Q: What are the two sequences?

A: The target is an elongin-B-like protein: MGGVTTEKRQLSSSTVSLPGTDHQMDVFLMIQRRKTTIFTDAKENSTVFELKCIIESILKQPPREQKLFKNDQLLKDSMTLLECGFTGENTPAEAPALLRLAFLADEISAHRS

The starting binder is an antibody Fv, with heavy (HC) and light (LC) chains each numbered sequentially: VH: QVQLVQSGAEVKKPGSSVKVSCKASGGTFSNFAISWVRQAPGQGLEWMGWIVPSVGTANYAQKFQGRVIITADESSNTAYMELNSLKSEDTAVYYCAKTFGTGVIEDGARLAGWLLIWGQGTMVTVSS VL: DIVLTQTPLSLPVSLGDQASISCRSSQSLDLPHIGSYLHWYLQKPGQSPKLLIYKASSRASGVPDRFSGSGSGTDFTLKISRVEAEDLGVYFCSQSLFDLPYTFGAGTKLELK

Co-folded model of the target and the binder:
């Protein structure tokens, strides 16, 4: 018997029939370093390291020279964005989540002055 | 949900200008780009440029540089595209579109994005 | 400017057919770690274009799963597993790499035989 009742799927005109898929949505991020702001989408299950690779594609700074912060908490490379507390529900496109980015060079420059 | 509502159709003479408005309703467009794309009758799509309203700086396709002015007013959630020195080949439907993607903002903006939400289009006819 | 070549330019079908549309780019559309920036739009008669697929294979919200995108580099494909009447119209591929004007393919008209 199993599963026979689920064989007849049809496309619903209503978009509200999929409540359980919200956590599979993209997260939208605003990543700020001094006067530079980066916008990007990423999956909830992307890692912080993968996000640093995206930043490298844009700013040409290797991931090991980057530090990412949420509310002044340094994020570890192995954490997923979901583990960092970013969900499709709390980071819609109109209200992206804020991260702060620093380069190792930023710390060196601050000490030289 | 977010919708983009454009101003009505216009008939213009060669040499004049047109200004098309694009108002966001049900949301805001402040931190993402608004692109402008046109489509001549029976033709494909041609991207004209974009603006990031929160920054206020526009980027233009080189073909339109010097003839197009793209602006935005955050307080009214409205973007504008003005095309000057109109010619008959400017006869087209003009679309605005909210653009999502990966981008960077400094003095200017760079965006690799896709056109997620489109306005209904504004027909501009240029004839003698 | 990046040239996108769509084939076929016209695709006559019967309802229920599978359909396949190709888009070939004059240069690679891959961005390291962020994916292939090739997107698909459908313009139904008398309507604005609507996004179907972004970044080669990601379906936009509300797009039925009978639509699928694939490819990387310079070669991309949009497939429709079972064409429905609402799928008729013109399909455009588009690219959106950094620092270049966004460009579109010439379109593929999906129409009834």
């Amino acid at each position: 018997m199993g599963g026979v009742t689920t064989e007849k799927r049809q496309l619903s005109s209503s978009t509200v029939s999929l409540p359980g898929t919200d956590h599979q949505m993209d997260v939208f991020l605003m990543i700020q370093r001094r006067k530079t702001t980066i916008f990007t989408d990423a999956k909830e299950n992307s890692t912080v390291f993968e996000l640093k690779c995206i930043i490298e594609s844009i700013l040409k700074q290797p991931p090991r020279e980057q530090k990412l912060f949420k509310n002044d908490q340094l994020l570890k490379d192995s954490m997923t964005l979901l583990e960092c507390g970013f969900t499709g529900e709390n980071t819609p496109a109109e209200a992206p989540a804020l991260l702060r980015l620093a380069f190792l060079a930023d710390e060196i420059s601050a000490h030289r002055s | 949900q977010v919708q983009l509502v454009q101003s009505g159709a216009e008939v213009k003479k060669p040499g004049s200008s047109v200004k098309v408005s694009c108002k966001a309703s049900g949301g805001t467009f402040s931190n993402f780009a608004i692109s402008w794309v046109r489509q001549a009758p029976g033709q494909g799509l041609e991207w004209m440029g974009w603006i990031v309203p929160s920054v206020g700086t526009a980027n233009y396709a080189q073909k339109f540089q010097g003839r197009v002015i793209i602006t935005a007013d955050e307080s009214s959630n409205t973007a504008y595209m003005e095309l000057n020195s109109l010619k008959s080949e400017d006869t087209a439907v003009y679309y605005c579109a909210k653009t999502f993607g990966t981008g960077v903002i400094e003095d200017g903006a760079r965006l690799a994005g896709w056109l997620l939400i489109w306005g209904q289009g504004t027909m501009v006819t240029v004839s003698s | 400017d990046i040239v996108l070549t769509q084939t076929p330019l016209s695709l006559p079908v019967s309802l229920g057919d599978q359909a396949s549309i190709s888009c070939r780019s004059s240069q690679s559309l891959d961005l390291p770690h962020i994916g292939s920036y090739l997107h698909w739009y459908l313009q139904k008669p008398g309507q604005s274009p609507k996004l179907l697929i972004y970044k080669a294979s990601s379906r936009a919200s509300g797009v039925p799963d009978r639509f699928s995108g694939s490819g990387s580099g310079t070669d991309f494909t949009l497939k429709i597993s079972r064409v429905e009447a609402e799928d008729l119209g013109v399909y455009f591929c588009s690219q959106s790499l950094f620092d270049l004007p966004y460009t579109f393919g010439a379109g593929t008209k999906l129409e009834l035989k």

Q: Where is the site?

A: It spans target strand residues Asp26, Phe28 and Thr36 to Asp41, a helix bearing Cys53, Ile54 and Ile58, and a loop around Ala93. The structures are predicted, and every binding change is computed from them rather than measured. Each candidate is compared with the reference, the best design so far.

Q: True or false: histidine in place of HC Phe100 costs some predicted binding.

A: False; predicted binding is retained. This CDR-H3 residue rests against target Ala93, and histidine keeps that contact while adding Phe28. A smaller, more polar ring seems adequate, but the edit is not kept.

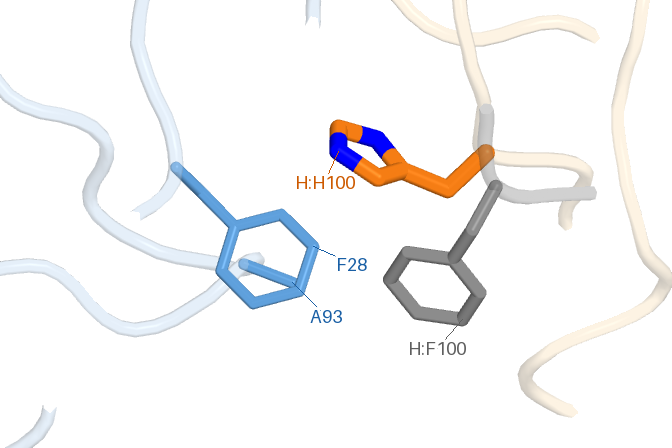
Histidine in place of HC Phe100 near target Phe28 and Ala93, with the old side chain gray, the new orange and target residues blue. Throughout, dashed lines are the polar contacts of just the one model drawn; the discussion ignores those that don't recur across predictions.

Q: Is tyrosine in place of HC Asn31, with tryptophan in place of HC Val104, a neutral change?

A: No, it is predicted to be detrimental. In CDR-H1, Tyr31 keeps target Phe39 and adds Met30. In CDR-H3, Trp104 keeps target Ile58 and adds Ile38. The extra contacts don't explain the loss, though the added bulk may fit poorly. Both edits are dropped.

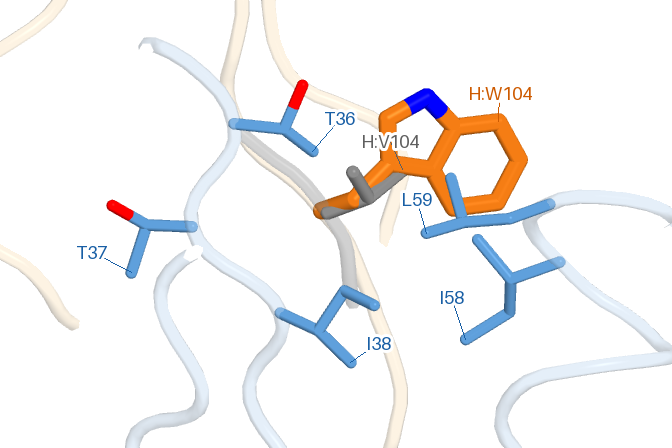
Tryptophan in place of HC Val104, with target Thr36, Thr37, Ile38, Ile58 and Leu59.

Q: Does leucine in place of HC Thr102 do anything to binding?

A: Yes, it weakens it in the model. This CDR-H3 threonine hydrogen-bonds to target Thr40. Leucine instead leans on Ile58 and makes a backbone hydrogen bond with Phe39. A small polar side chain may suit the strand's edge better, and threonine stays.

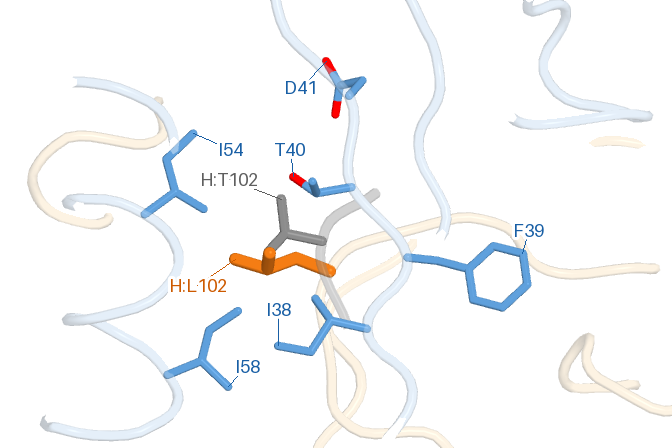
Leucine in place of HC Thr102, with target Ile38 to Asp41, Ile54 and Ile58.

Q: How does a candidate with proline in place of HC Gly103 and leucine in place of HC Val104 bind?

A: About as the reference does, by prediction, but in a shifted pose. Proline has no amide hydrogen, and Gly103's backbone hydrogen bond with target Phe39 disappears. Pro103 only grazes target Thr36 and Thr37, and Leu104 only grazes Ile58 and Leu59. HC Ile105 also loses its hold on Thr37 and Phe39.

New contacts may compensate: HC Thr102 meets target Ile38 and hydrogen-bonds to Phe39's backbone, while LC Ile34 reaches Ile58. Neither edit is kept.

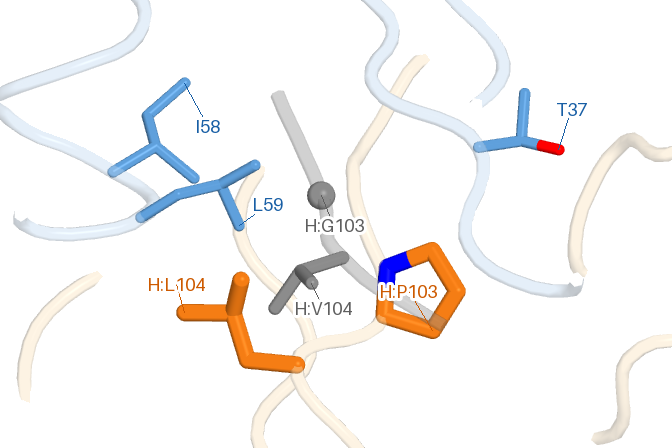
Proline and leucine in place of HC Gly103 and Val104, with the old binder overlaid on the new pose beside target Thr37, Ile58 and Leu59.

Q: True or false: glutamine in place of LC Tyr54 sacrifices binding.

A: False; computed binding holds. This framework tyrosine hydrogen-bonds to target Asp26, and glutamine's amide does likewise, suggesting the ring is dispensable here. HC Phe32 also picks up target Glu94. The reference is unchanged.

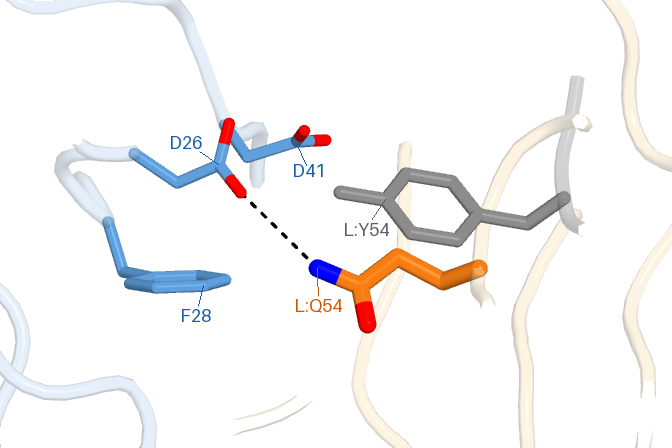
Glutamine in place of LC Tyr54, with target Asp26, Phe28 and Asp41.

Q: Is valine in place of LC Ile34 neutral?

A: Yes, it is predicted to be. Both branched hydrophobic side chains sit against target Ile54 from CDR-L1, so the missing carbon apparently matters little. HC Asn31 also gains contact with target Met30. Isoleucine stays.

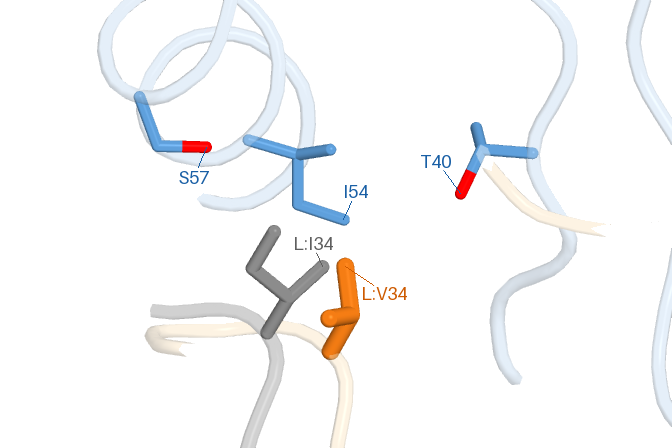
Valine in place of LC Ile34, with target Thr40, Ile54 and Ser57.

Q: Does tyrosine in place of HC Asn31, on its own, affect binding?

A: Not really; it is modelled as neutral and is not kept. Tyrosine lies against target Phe39 as asparagine does. This suggests that the earlier pair's loss comes from Trp104, alone or in combination.

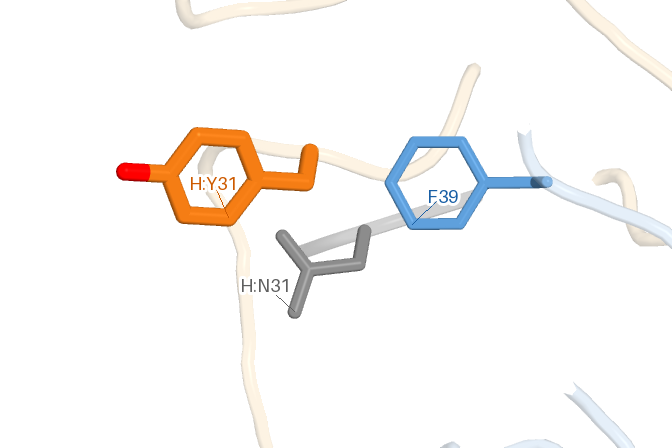
Tyrosine in place of HC Asn31 beside target Phe39.

Q: Describe the binding with tyrosine in place of HC Phe32 and alanine in place of HC Gly103.

A: It is predicted to be tighter, and this candidate becomes the reference. CDR-H1 residue 32 switches from target Ala93 to Phe39. Ala103 keeps glycine's backbone hydrogen bond with Phe39 and now also nestles against that residue. HC Phe100 gains target Glu94, and LC Ile34 gains Ile58. Covering Phe39's hydrophobic ring more fully plausibly helps, but neither edit can be credited separately.

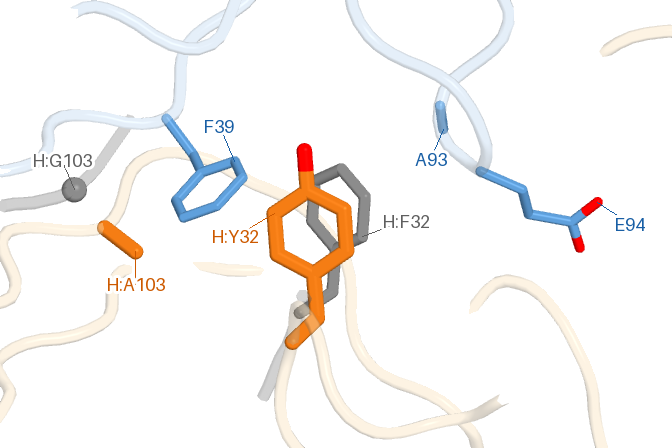
Tyrosine and alanine in place of HC Phe32 and Gly103, with target Phe39, Ala93 and Glu94.

Q: True or false: glutamine in place of LC His33, with threonine in place of LC Lys55, costs binding.

A: True, predicted binding is lost. In CDR-L1, His33 touches target Cys53 and Ile54, whereas glutamine keeps only Cys53. In CDR-L2, Lys55 forms a salt bridge with target Asp41, whereas short, uncharged threonine finds no lasting partner. The pose shifts, with HC Thr102 regaining its hydrogen bond to Thr40 and HC Phe100 leaving Glu94. The lost bridge is a likely contributor, though not isolated. Both edits are dropped.

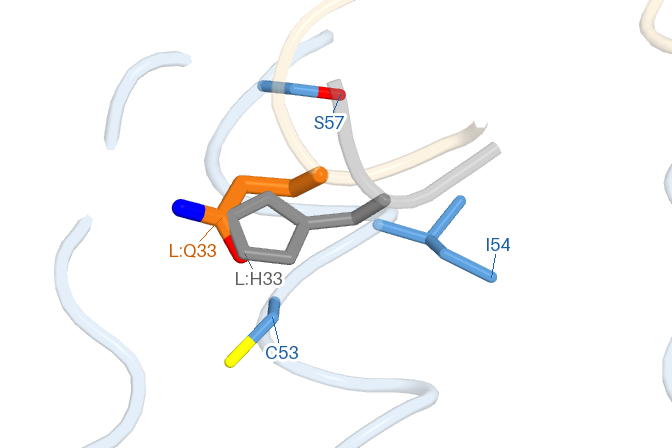
Glutamine in place of LC His33, with target Cys53, Ile54 and Ser57.

Q: Is leucine in place of HC Asn31 a neutral change?

A: Yes, according to the prediction. Leucine contacts target Phe39 just as asparagine and tyrosine do, so this position seems tolerant of varied chemistry. Asparagine remains.

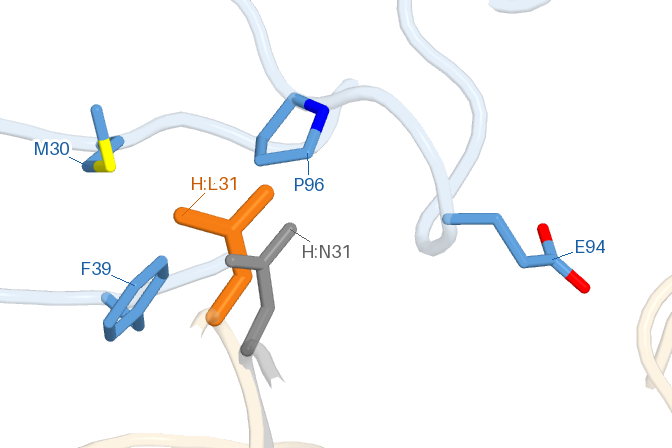
Leucine in place of HC Asn31, with target Met30, Phe39, Glu94 and Pro96.

Q: Does tyrosine in place of HC Trp114 do anything?

A: Not really; expected binding is about level. In the reference, this CDR-H3 tryptophan only brushes target Phe28 and Asp41. Tyrosine hydrogen-bonds to Asp41, and HC Thr102 to Thr40, but such bonds may merely replace ones to water. The edit is not kept.

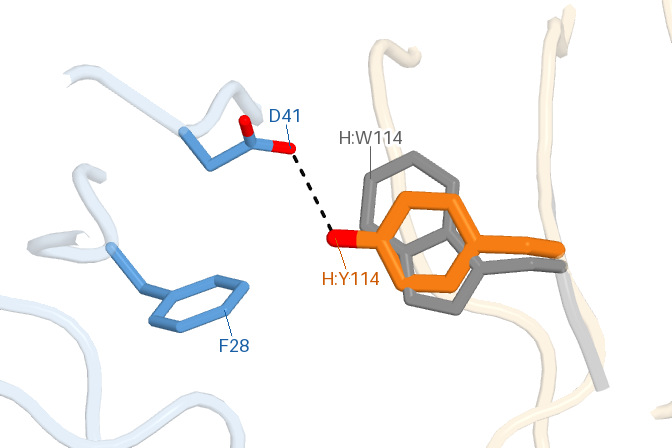
Tyrosine in place of HC Trp114, with target Phe28 and Asp41.

Q: How does the candidate with isoleucine in place of HC Tyr32 compare?

A: It binds more tightly in the model and becomes the reference. Both side chains lie against target Phe39, but HC Asn31 now hydrogen-bonds to the backbone of target Glu94, and LC Tyr54 settles against Phe28. The more compact isoleucine may cover Phe39 while letting other residues seat better.

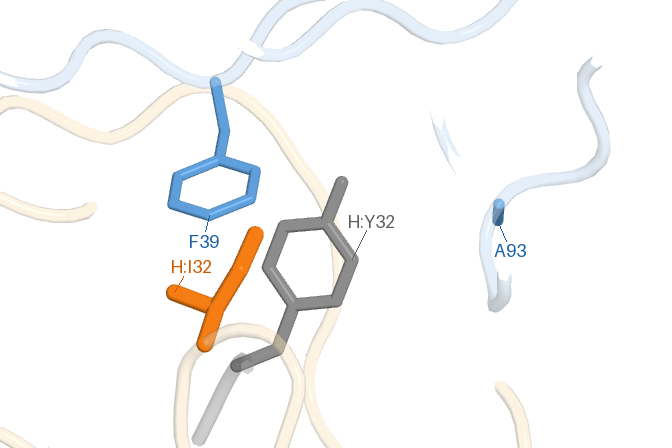
Isoleucine in place of HC Tyr32, with target Phe39 and Ala93.

Q: True or false: alanine in place of HC Gly101, with arginine in place of LC Lys55, loses binding.

A: True, computed binding falls. CDR-H3 residue 101 only skims target Phe39 and Thr40 either way. Arginine keeps the salt bridge with Asp41 but lacks lysine's close packing there, and HC Phe100 trades target Glu94 for Phe28. Arginine's shape or the loss of glycine's flexibility could be responsible. Neither edit is kept.

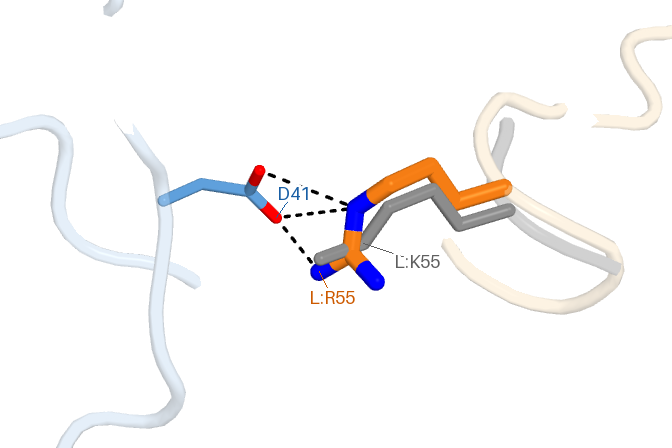
Arginine in place of LC Lys55 beside target Asp41.

Q: Is threonine in place of HC Ile105, with arginine in place of LC Tyr54, neutral?

A: No, the prediction is detrimental. In CDR-H3, Thr105 keeps the backbone hydrogen bond with target Thr37 but loses isoleucine's contact with Phe39. Arg54 still touches target Phe28 and replaces tyrosine's hydrogen bond to Asp26 with salt bridges to Asp26 and Asp41, while LC Ser58 loses its hydrogen bond to Asp26. Uncovering Phe39 may outweigh the new charge pairs, though the edits aren't separated. Both are dropped.

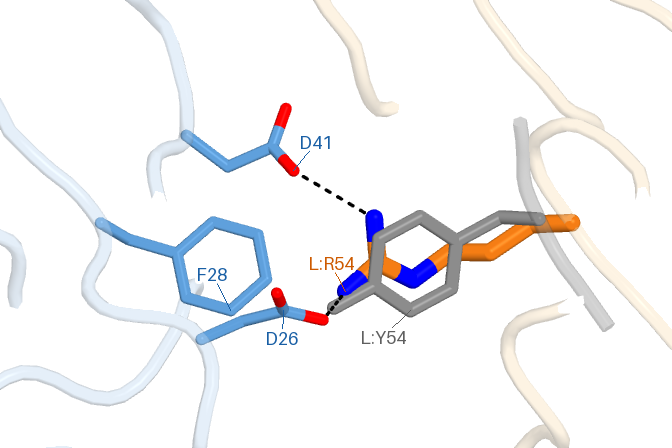
Arginine in place of LC Tyr54, with target Asp26, Phe28 and Asp41.

Q: Which design is best overall?

A: The one with isoleucine in place of HC Phe32 and alanine in place of HC Gly103. Its predicted binding is far better than the starting design's, and its interface is modelled with confidence: VH: QVQLVQSGAEVKKPGSSVKVSCKASGGTFSNIAISWVRQAPGQGLEWMGWIVPSVGTANYAQKFQGRVIITADESSNTAYMELNSLKSEDTAVYYCAKTFGTAVIEDGARLAGWLLIWGQGTMVTVSS VL: DIVLTQTPLSLPVSLGDQASISCRSSQSLDLPHIGSYLHWYLQKPGQSPKLLIYKASSRASGVPDRFSGSGSGTDFTLKISRVEAEDLGVYFCSQSLFDLPYTFGAGTKLELK

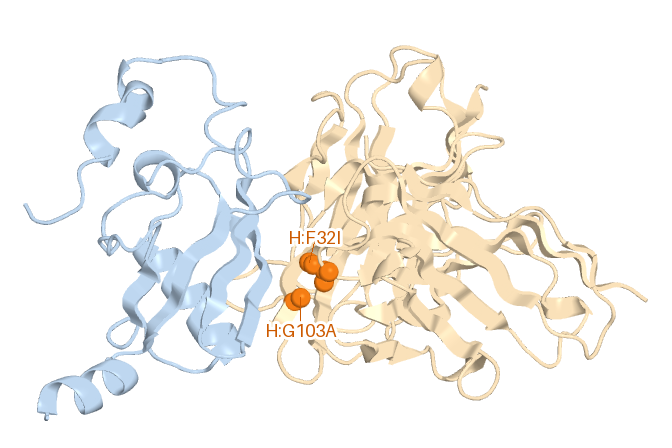
The final complex, with the target pale blue, the binder pale orange and the changed side chains as orange spheres.

Q: What does this target want from a binder?

A: The predictions favor compact hydrophobic side chains around target Phe39, supplied by HC Ile32, Ala103 and Ile105, with the last two hydrogen-bonding through their backbones to Phe39 and Thr37. The target helix suits modest hydrophobic residues at HC 104 and LC 34, alongside LC His33, while a ring at HC 100 covers Ala93.

On the acidic side, they favor LC Lys55 opposite Asp41 and hydrogen-bond donors at LC 54 and 58 opposite Asp26. HC 31 and 114 appear tolerant in the backgrounds tried.

They disfavor leucine at HC 102 and probably tryptophan at HC 104. Replacing LC Lys55 or making HC 105 polar also looks risky, though that evidence comes only from paired edits. Extra contacts or salt bridges alone do not ensure better predicted binding.